# Reading a nanobody interface with a bacterial virulence factor domain

The target is a bacterial protein annotated as a virulence factor domain-containing protein. The site considered here spans helices, neighbouring strands and a short loop, and mixes hydrophobic side chains with charged ones.

Target sequence: MKLTSIYWRDIPAQVVGKQGRQRCKQELEPRFQQAIDRAAMRAGRGSSAAYLEDWRRETELLEGDLEQLVRERARALERRFPPAELERVVKAGGRAGASAR

Starting nanobody (VHH): QVQLVESGGGVVQPGRSLRLSCAASGFTFDDFNMGWYRQAPGKQRELVARIDDDGSYTNYADSVKGRFTISRDNSKNTMYLQMNSLKPEDTAVYYCAAFWIDIDGEAEMHWGQGTQVTVSS

Computed backbone of the complex, before any changes:
Amino acid sequence: MKLTSIYWRDIPAQVVGKQGRQRCKQELEPRFQQAIDRAAMRAGRGSSAAYLEDWRRETELLEGDLEQLVRERARALERRFPPAELERVVKAGGRAGASAR
Amino acid sequence: QVQLVESGGGVVQPGRSLRLSCAASGFTFDDFNMGWYRQAPGKQRELVARIDDDGSYTNYADSVKGRFTISRDNSKNTMYLQMNSLKPEDTAVYYCAAFWIDIDGEAEMHWGQGTQVTVSS
Repeated sequence: MKLTSIYWRDIPAQVVGKQGRQRCKQELEPRFQQAIDRAAMRAGRGSSAAYLEDWRRETELLEGDLEQLVRERARALERRFPPAELERVVKAGGRAGASAR
Repeated sequence: QVQLVESGGGVVQPGRSLRLSCAASGFTFDDFNMGWYRQAPGKQRELVARIDDDGSYTNYADSVKGRFTISRDNSKNTMYLQMNSLKPEDTAVYYCAAFWIDIDGEAEMHWGQGTQVTVSS
């Protein structure tokens, strides 16, 4: 199956899975889209064109249950961004930067 | 084909209300995040409000919080923007937008033609 994590810059928003003709999506908790909105305004990227430009994806091929893998990945992404870390990334304009290394 | 048609714009006095509608067709409306953008003369097209695919989460630009309410009726394939306490700075062309992440994870946005809102004495 194909698992895709979707970000605005470095802030995750949702996970999409595809297995044959089956598909599943899982949006992260609302705090993530709110963080994206704040980061976009802070970075001067609130216009429609600029906002769209900064969406990106990371895709991998996996074996396993579609819905379980999608949900597990969404949970893992949420755990990587506790409130303090998410706030730091928002203040950096949506970039995790060198500190994520 | 994705079609978005806005209606409900007009000329109103400050402090009055308008309700915008966006009728959608050519796609499964329930699967898509929706939003309202606006563009004033000489400015960029900027976000006004967003609503997720089932209506559970909404976000607003700071300039409209408390005055504007976005909503959707998925049984009618229609999104709404209730605009209360209108101000001259709300004068703009208002655009309906459908936003989604496709099956390959690409972010996509489709636009309506826009409806003019003019707030003036």

Residues are numbered sequentially along each chain, without an antibody numbering scheme. At the start, the binder's CDR3 loop lies across target I6, L52 and W55, CDR2 reaches the helix carrying target D37, and the framework meets target S47 and S48.

All structures and outcomes here come from comparing computed models, with nothing measured. Each variant is built on the running best and judged against it, and its swaps are carried forward only if it takes over that role.

## CDR3 and the target's strands

G105M, in CDR3, gives a large predicted loss. The glycine only grazes target I6 and R57, and with methionine the binder cannot be placed reliably. The loop may need glycine's flexibility here, or may have no room for a side chain.

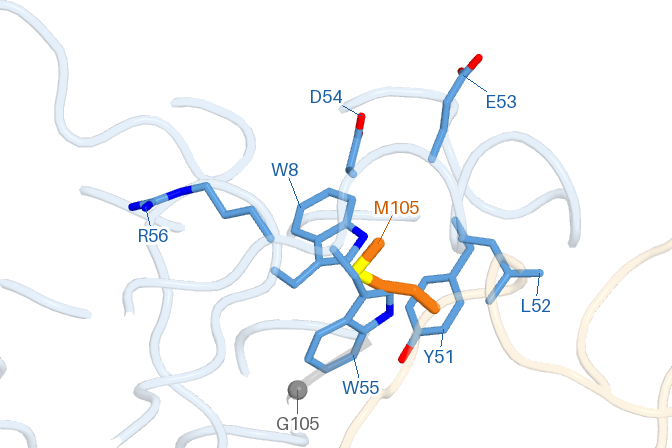
G105M laid onto the earlier pose near target Y51, L52 and W55, with the old side chain gray, the new one orange and target residues blue. Here and below, any dashes link polar atoms that lie close in one sampled model; the discussion ignores those that don't recur across predictions.

A107I is predicted to improve binding and becomes the running best. Both side chains rest against target W55, but the larger isoleucine plausibly covers more of the ring. Nearby, binder I103 gains contact with target C24 and K25, and binder D104 trades a backbone hydrogen bond to target R57 for a salt bridge with R23.

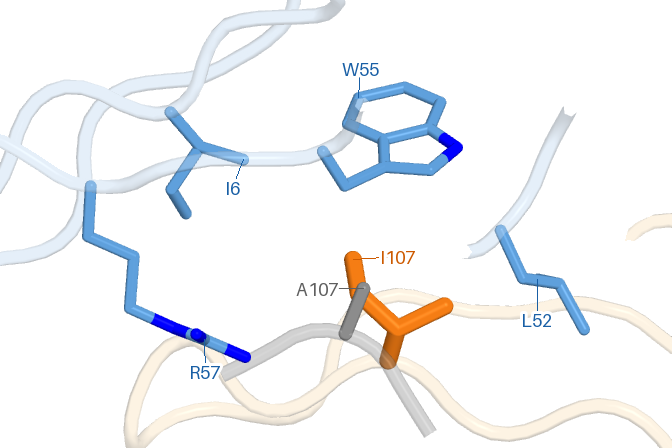
A107I beside target I6, L52, W55 and R57.

M109F brings a predicted loss. Methionine and phenylalanine both lie against target L52, so the contacts do not explain the difference. A flexible chain may simply fit this helix better than a rigid ring.

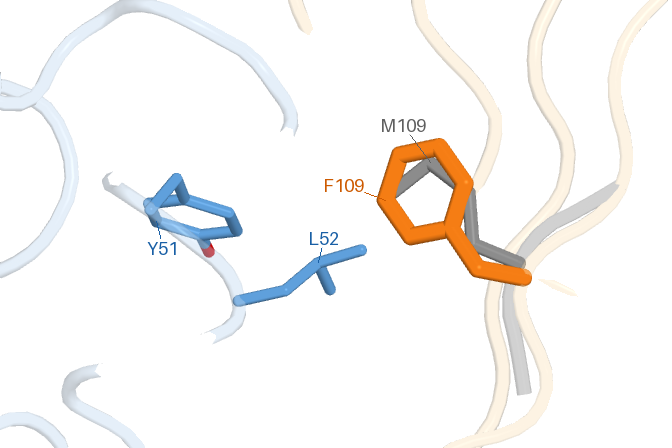
M109F with target Y51 and L52.

D104Y is predicted to impair binding. Tyrosine still leans on target R23 but gives up the aspartate's salt bridge to it. New contacts elsewhere, including backbone hydrogen bonds from binder I101 to target Q14 and K25, do not compensate, which suggests that the charge pair is useful.

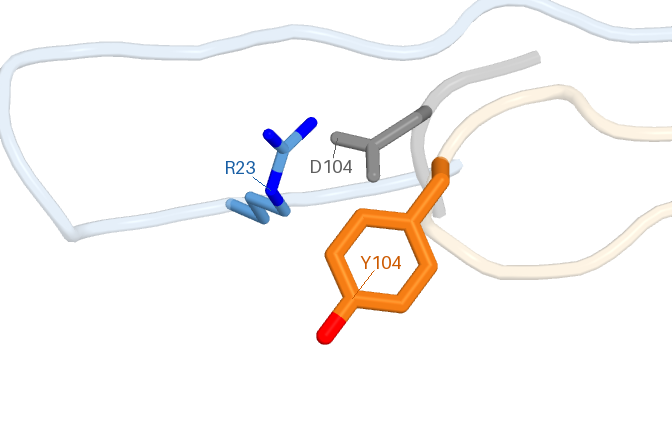
D104Y next to target R23.

With I103R, the result is a predicted loss. The isoleucine lies along target R23, C24 and K25, whereas the arginine variant has no dependable placement. Repulsion from the positively charged R23 and K25 is a likely cause.

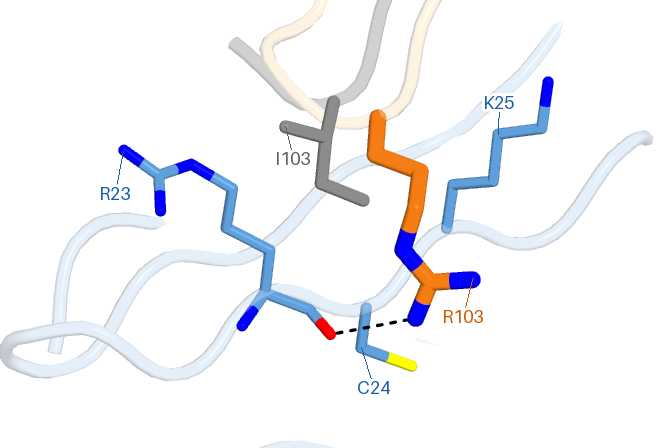
I103R alongside target R23, C24 and K25.

I103S leaves predicted binding about the same, so isoleucine stays. Serine keeps the contact with target R23 but no longer reaches C24 or K25, while binder M109 picks up target Y51. Hydrophobic bulk at 103 seems dispensable, which points to arginine's charge or length as its problem.

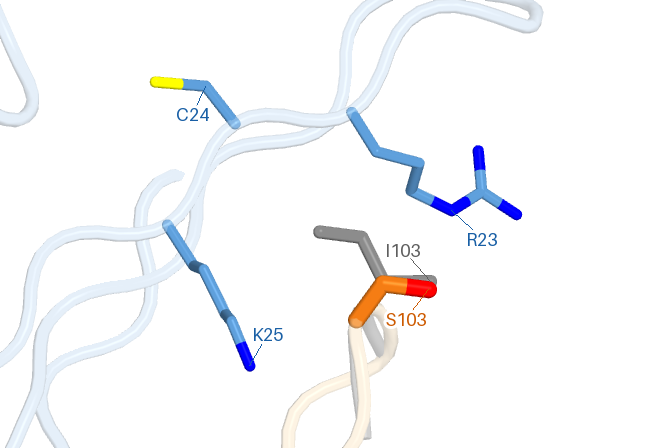
I103S alongside target R23, C24 and K25.

## Charged and hydrophobic contacts in CDR2 and CDR3

R50F+D102H produces a large predicted loss. In the running best, CDR2's R50 forms a salt bridge with target D37, and CDR3's D102 just brushes target V16. The variant yields no trustworthy complex. Removing the salt bridge is a reasonable suspect, but the effects of these swaps cannot be separated.

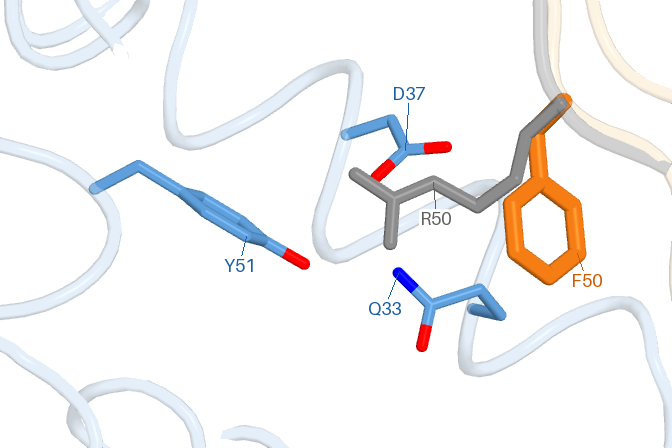
R50F laid onto the earlier pose, near target Q33, D37 and Y51.

I101T is predicted to impair binding severely. The isoleucine nestles among target I6, Q14 and W55, and with threonine the binder's position becomes uncertain. Threonine is also branched, but it is shorter and polar, so this patch probably needs a substantial nonpolar side chain.

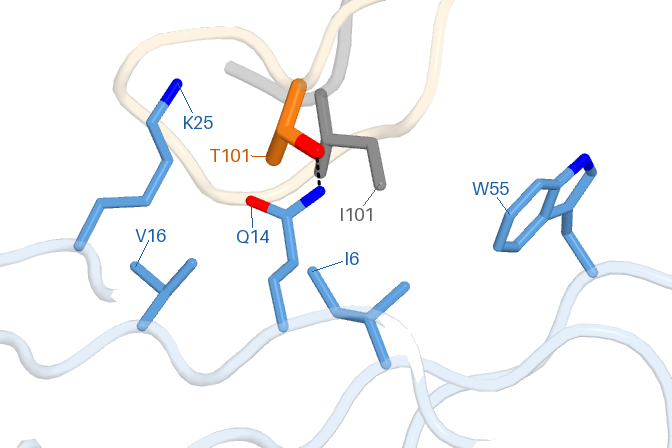
I101T among target I6, Q14, V16, K25 and W55.

G105W leads to a large predicted loss. In the running best, the glycine makes a backbone hydrogen bond to target R57; with tryptophan, no reliable arrangement emerges. A flexible methionine and a rigid tryptophan fare alike, suggesting that bulk here prevents the loop's close approach.

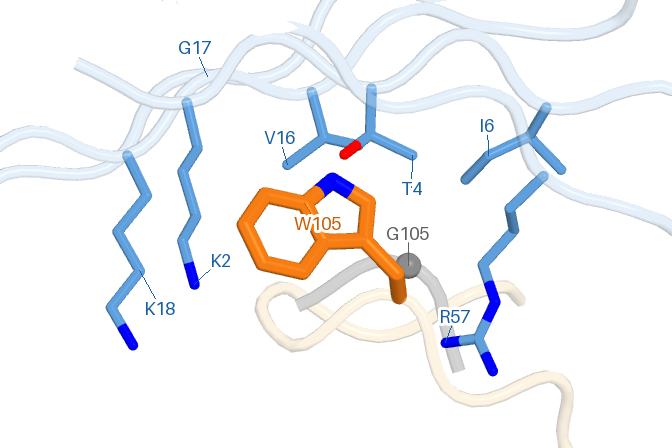
G105W near target T4, I6, V16 and R57.

## CDR1, CDR2 and the helix around target D37

N33W, in CDR1, gives a large predicted gain and is carried forward. The asparagine scarcely reaches target E27, whereas tryptophan settles against Q33 and Q34 on the target helix. Binder Y57 also gains packing and a hydrogen bond with target D37, and framework L47 meets target M41. The broad ring probably fills a gap, since even polar glutamines offer methylene groups and flat amides to rest on.

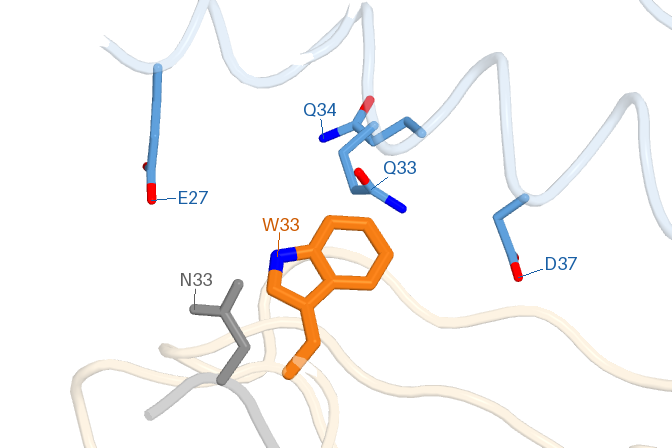
N33W with target E27, Q33, Q34 and D37.

Y57W+D102F results in a large predicted loss. Beforehand, binder Y57 touches target Q34 and D37 and hydrogen bonds to the latter, while binder D102 sits at the fringe of target Q14 and V16. Afterwards the complex is too uncertain to read, and this variant alone cannot show which swap is responsible.

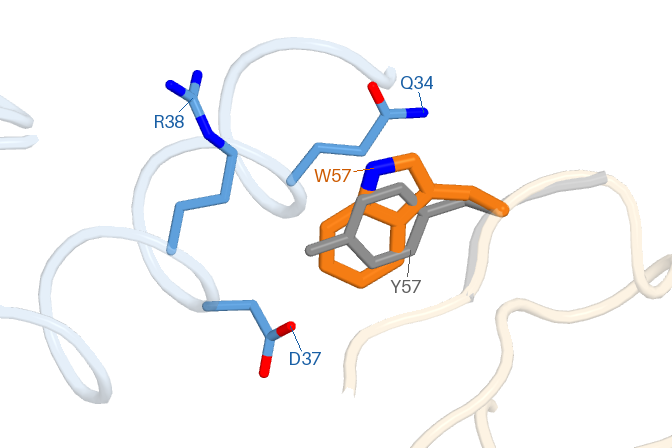
Y57W laid onto the earlier pose, beside target Q34, D37 and R38.

D53K+Y57W is predicted to improve binding, and both swaps join the running best. Binder D53 has no lasting target contact, but lysine forms a salt bridge with target E27. Tryptophan gives up the tyrosine's hydrogen bond to target D37, yet keeps contact with Q34 and D37 and extends to R38. Binder I101 and D102 gain backbone hydrogen bonds to target Q14, while binder N59 loses its hydrogen bond to D37.

Neither swap can take the credit alone. Still, W57 is acceptable here, which casts suspicion on D102F in the previous variant.

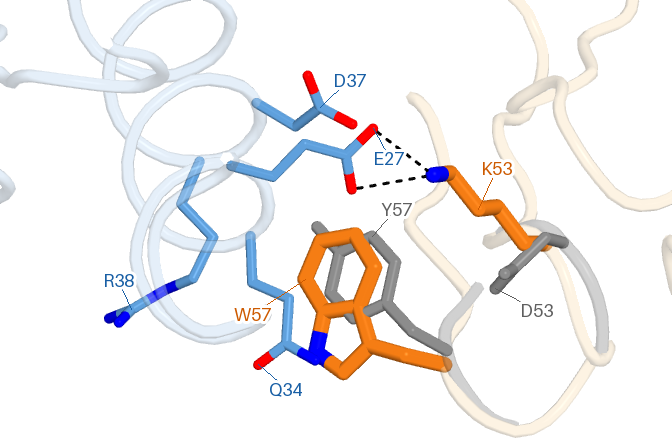
D53K+Y57W with target E27, Q34, D37 and R38.

W33Y comes out as a predicted loss. Tyrosine holds on to target Q33 but not Q34, and binder D102 loses its backbone hydrogen bond to target Q14. An aromatic ring alone appears insufficient, and tryptophan's greater span probably matters.

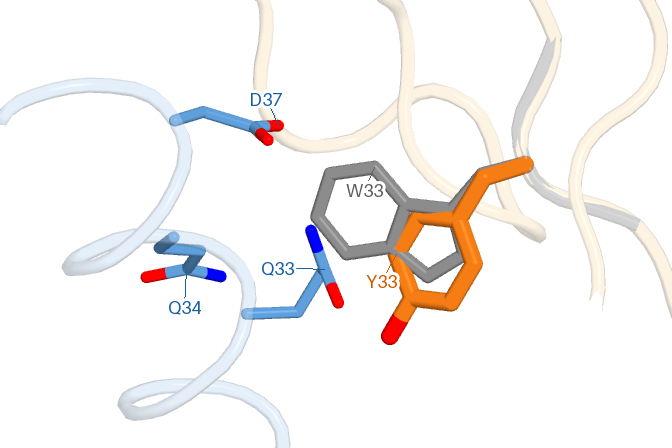
W33Y beside target Q33, Q34 and D37.

D30S makes no appreciable difference to predicted binding and is not kept. Neither aspartate nor serine touches the target consistently from this CDR1 position.

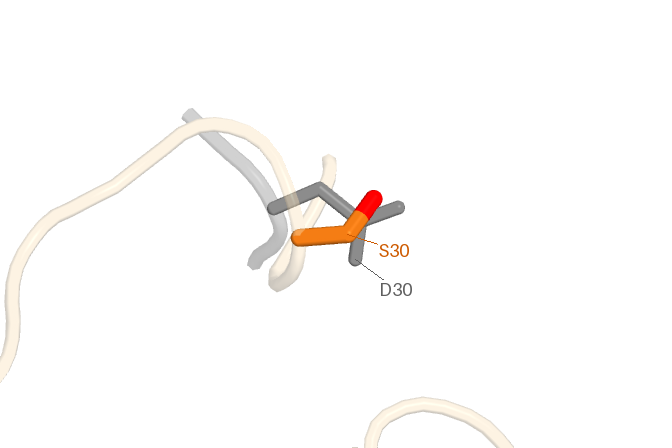
D30S, with no target residue close enough to draw.

F32Y leaves the prediction essentially level, and phenylalanine remains. With or without the hydroxyl, the ring has no stable partner on the target, even though its neighbour W33 does. Adjacent loop residues can have very different jobs.

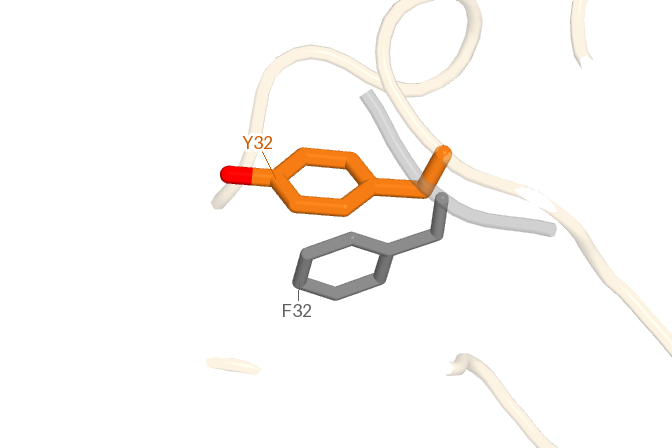
F32Y, with no target residue within drawing range.

R50V is predicted to impair binding. Valine still touches target D37 but cannot replace arginine's salt bridge, and a new contact between binder N59 and target M41 does not make up for it. Made on its own, this swap supports the inference that D37 favors a positively charged partner.

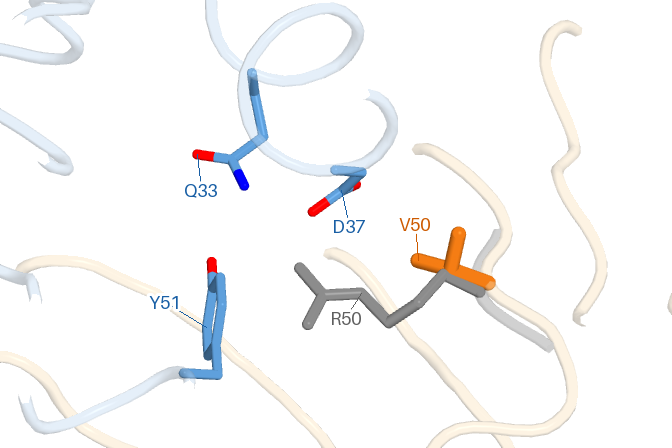
R50V near target Q33, D37 and Y51.

W57Q causes a large predicted loss. Tryptophan's spread across target Q34, D37 and R38 shrinks to a hydrogen bond with Q34, and binder W33 also loses touch with Q34. Broad coverage seems to suit this helix better than a polar link, although this comparison does not rank tryptophan against the original tyrosine.

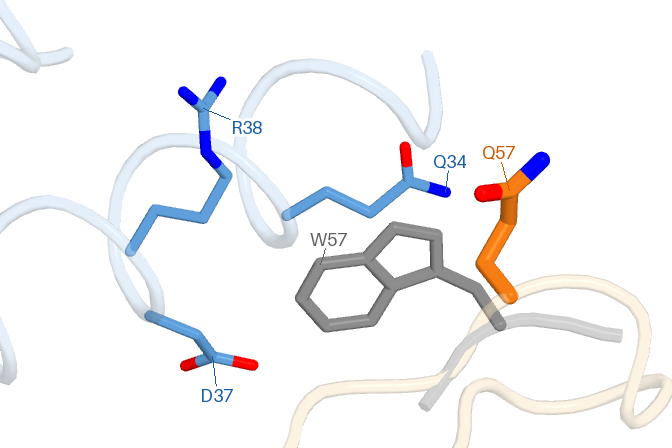
W57Q beside target Q34, D37 and R38.

## CDR3 beside target K25

W100I yields a predicted gain and enters the running best. The tryptophan has no persistent target contact, the isoleucine only skims target K25, and binder F99 loses contact with target Y51. These contacts do not account for the gain; perhaps the smaller residue lets the loop settle more comfortably.

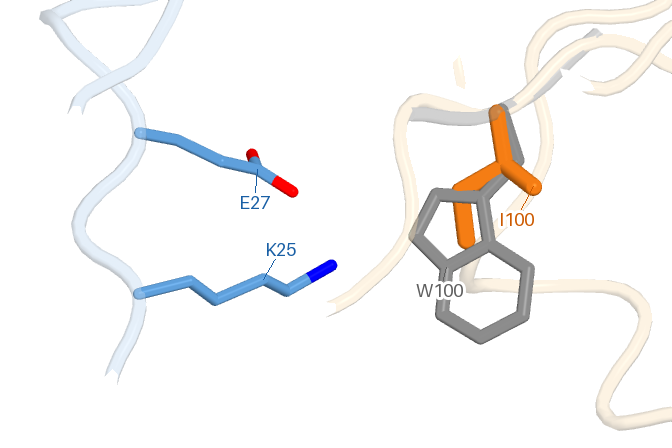
W100I near target K25 and E27.

I103E is about neutral for predicted binding, so isoleucine is retained. Isoleucine touches target R23 and K25, while glutamate touches only K25 and forms no salt bridge. Placing opposite charges near each other does not guarantee a benefit, possibly because water already satisfies them.

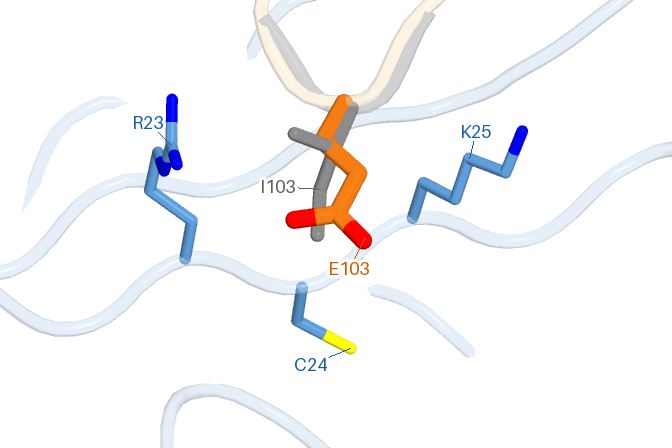
I103E alongside target R23, C24 and K25.

## The interface as a whole

The best design overall carries N33W+D53K+Y57W+W100I+A107I. It shows a large predicted gain over the start, and its interface is modelled with confidence.

Final sequence: QVQLVESGGGVVQPGRSLRLSCAASGFTFDDFWMGWYRQAPGKQRELVARIDKDGSWTNYADSVKGRFTISRDNSKNTMYLQMNSLKPEDTAVYYCAAFIIDIDGEIEMHWGQGTQVTVSS

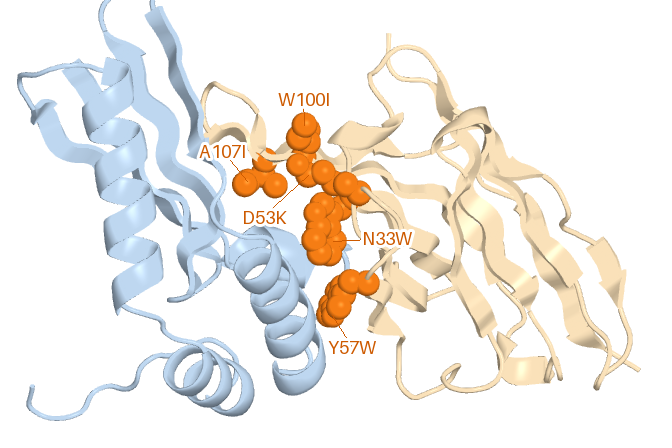
The final complex, with the target pale blue, the binder pale orange and the side chains that differ from the start as orange spheres.

Along the target helix bearing Q33, Q34, D37 and R38, the predictions favor broad aromatic side chains at binder positions 33 and 57. Tryptophan outperforms asparagine and tyrosine at 33, and glutamine at 57. They also favor matched charges: binder R50 with target D37, and binder D104 with target R23. Binder K53 with target E27 fits that pattern, although its contribution is not isolated.

Around target I6, L52 and W55, the models prefer nonpolar, nonaromatic side chains at binder positions 101, 107 and 109: isoleucine at the first two and methionine at the last. They also prefer glycine at 105 and isoleucine over tryptophan at 100. The framework meets target M41 and G46 to S48, but no swap tests those contacts. Binder positions 30 and 32 tolerate the swaps tried, and 103 accepts serine or glutamate.

The predictions argue against bulk at 105, a small polar residue at 101, arginine at 103, phenylalanine at 109, and removing the charge at 50 or 104. Rings at 102 also deserve caution, although both examples come paired with another swap.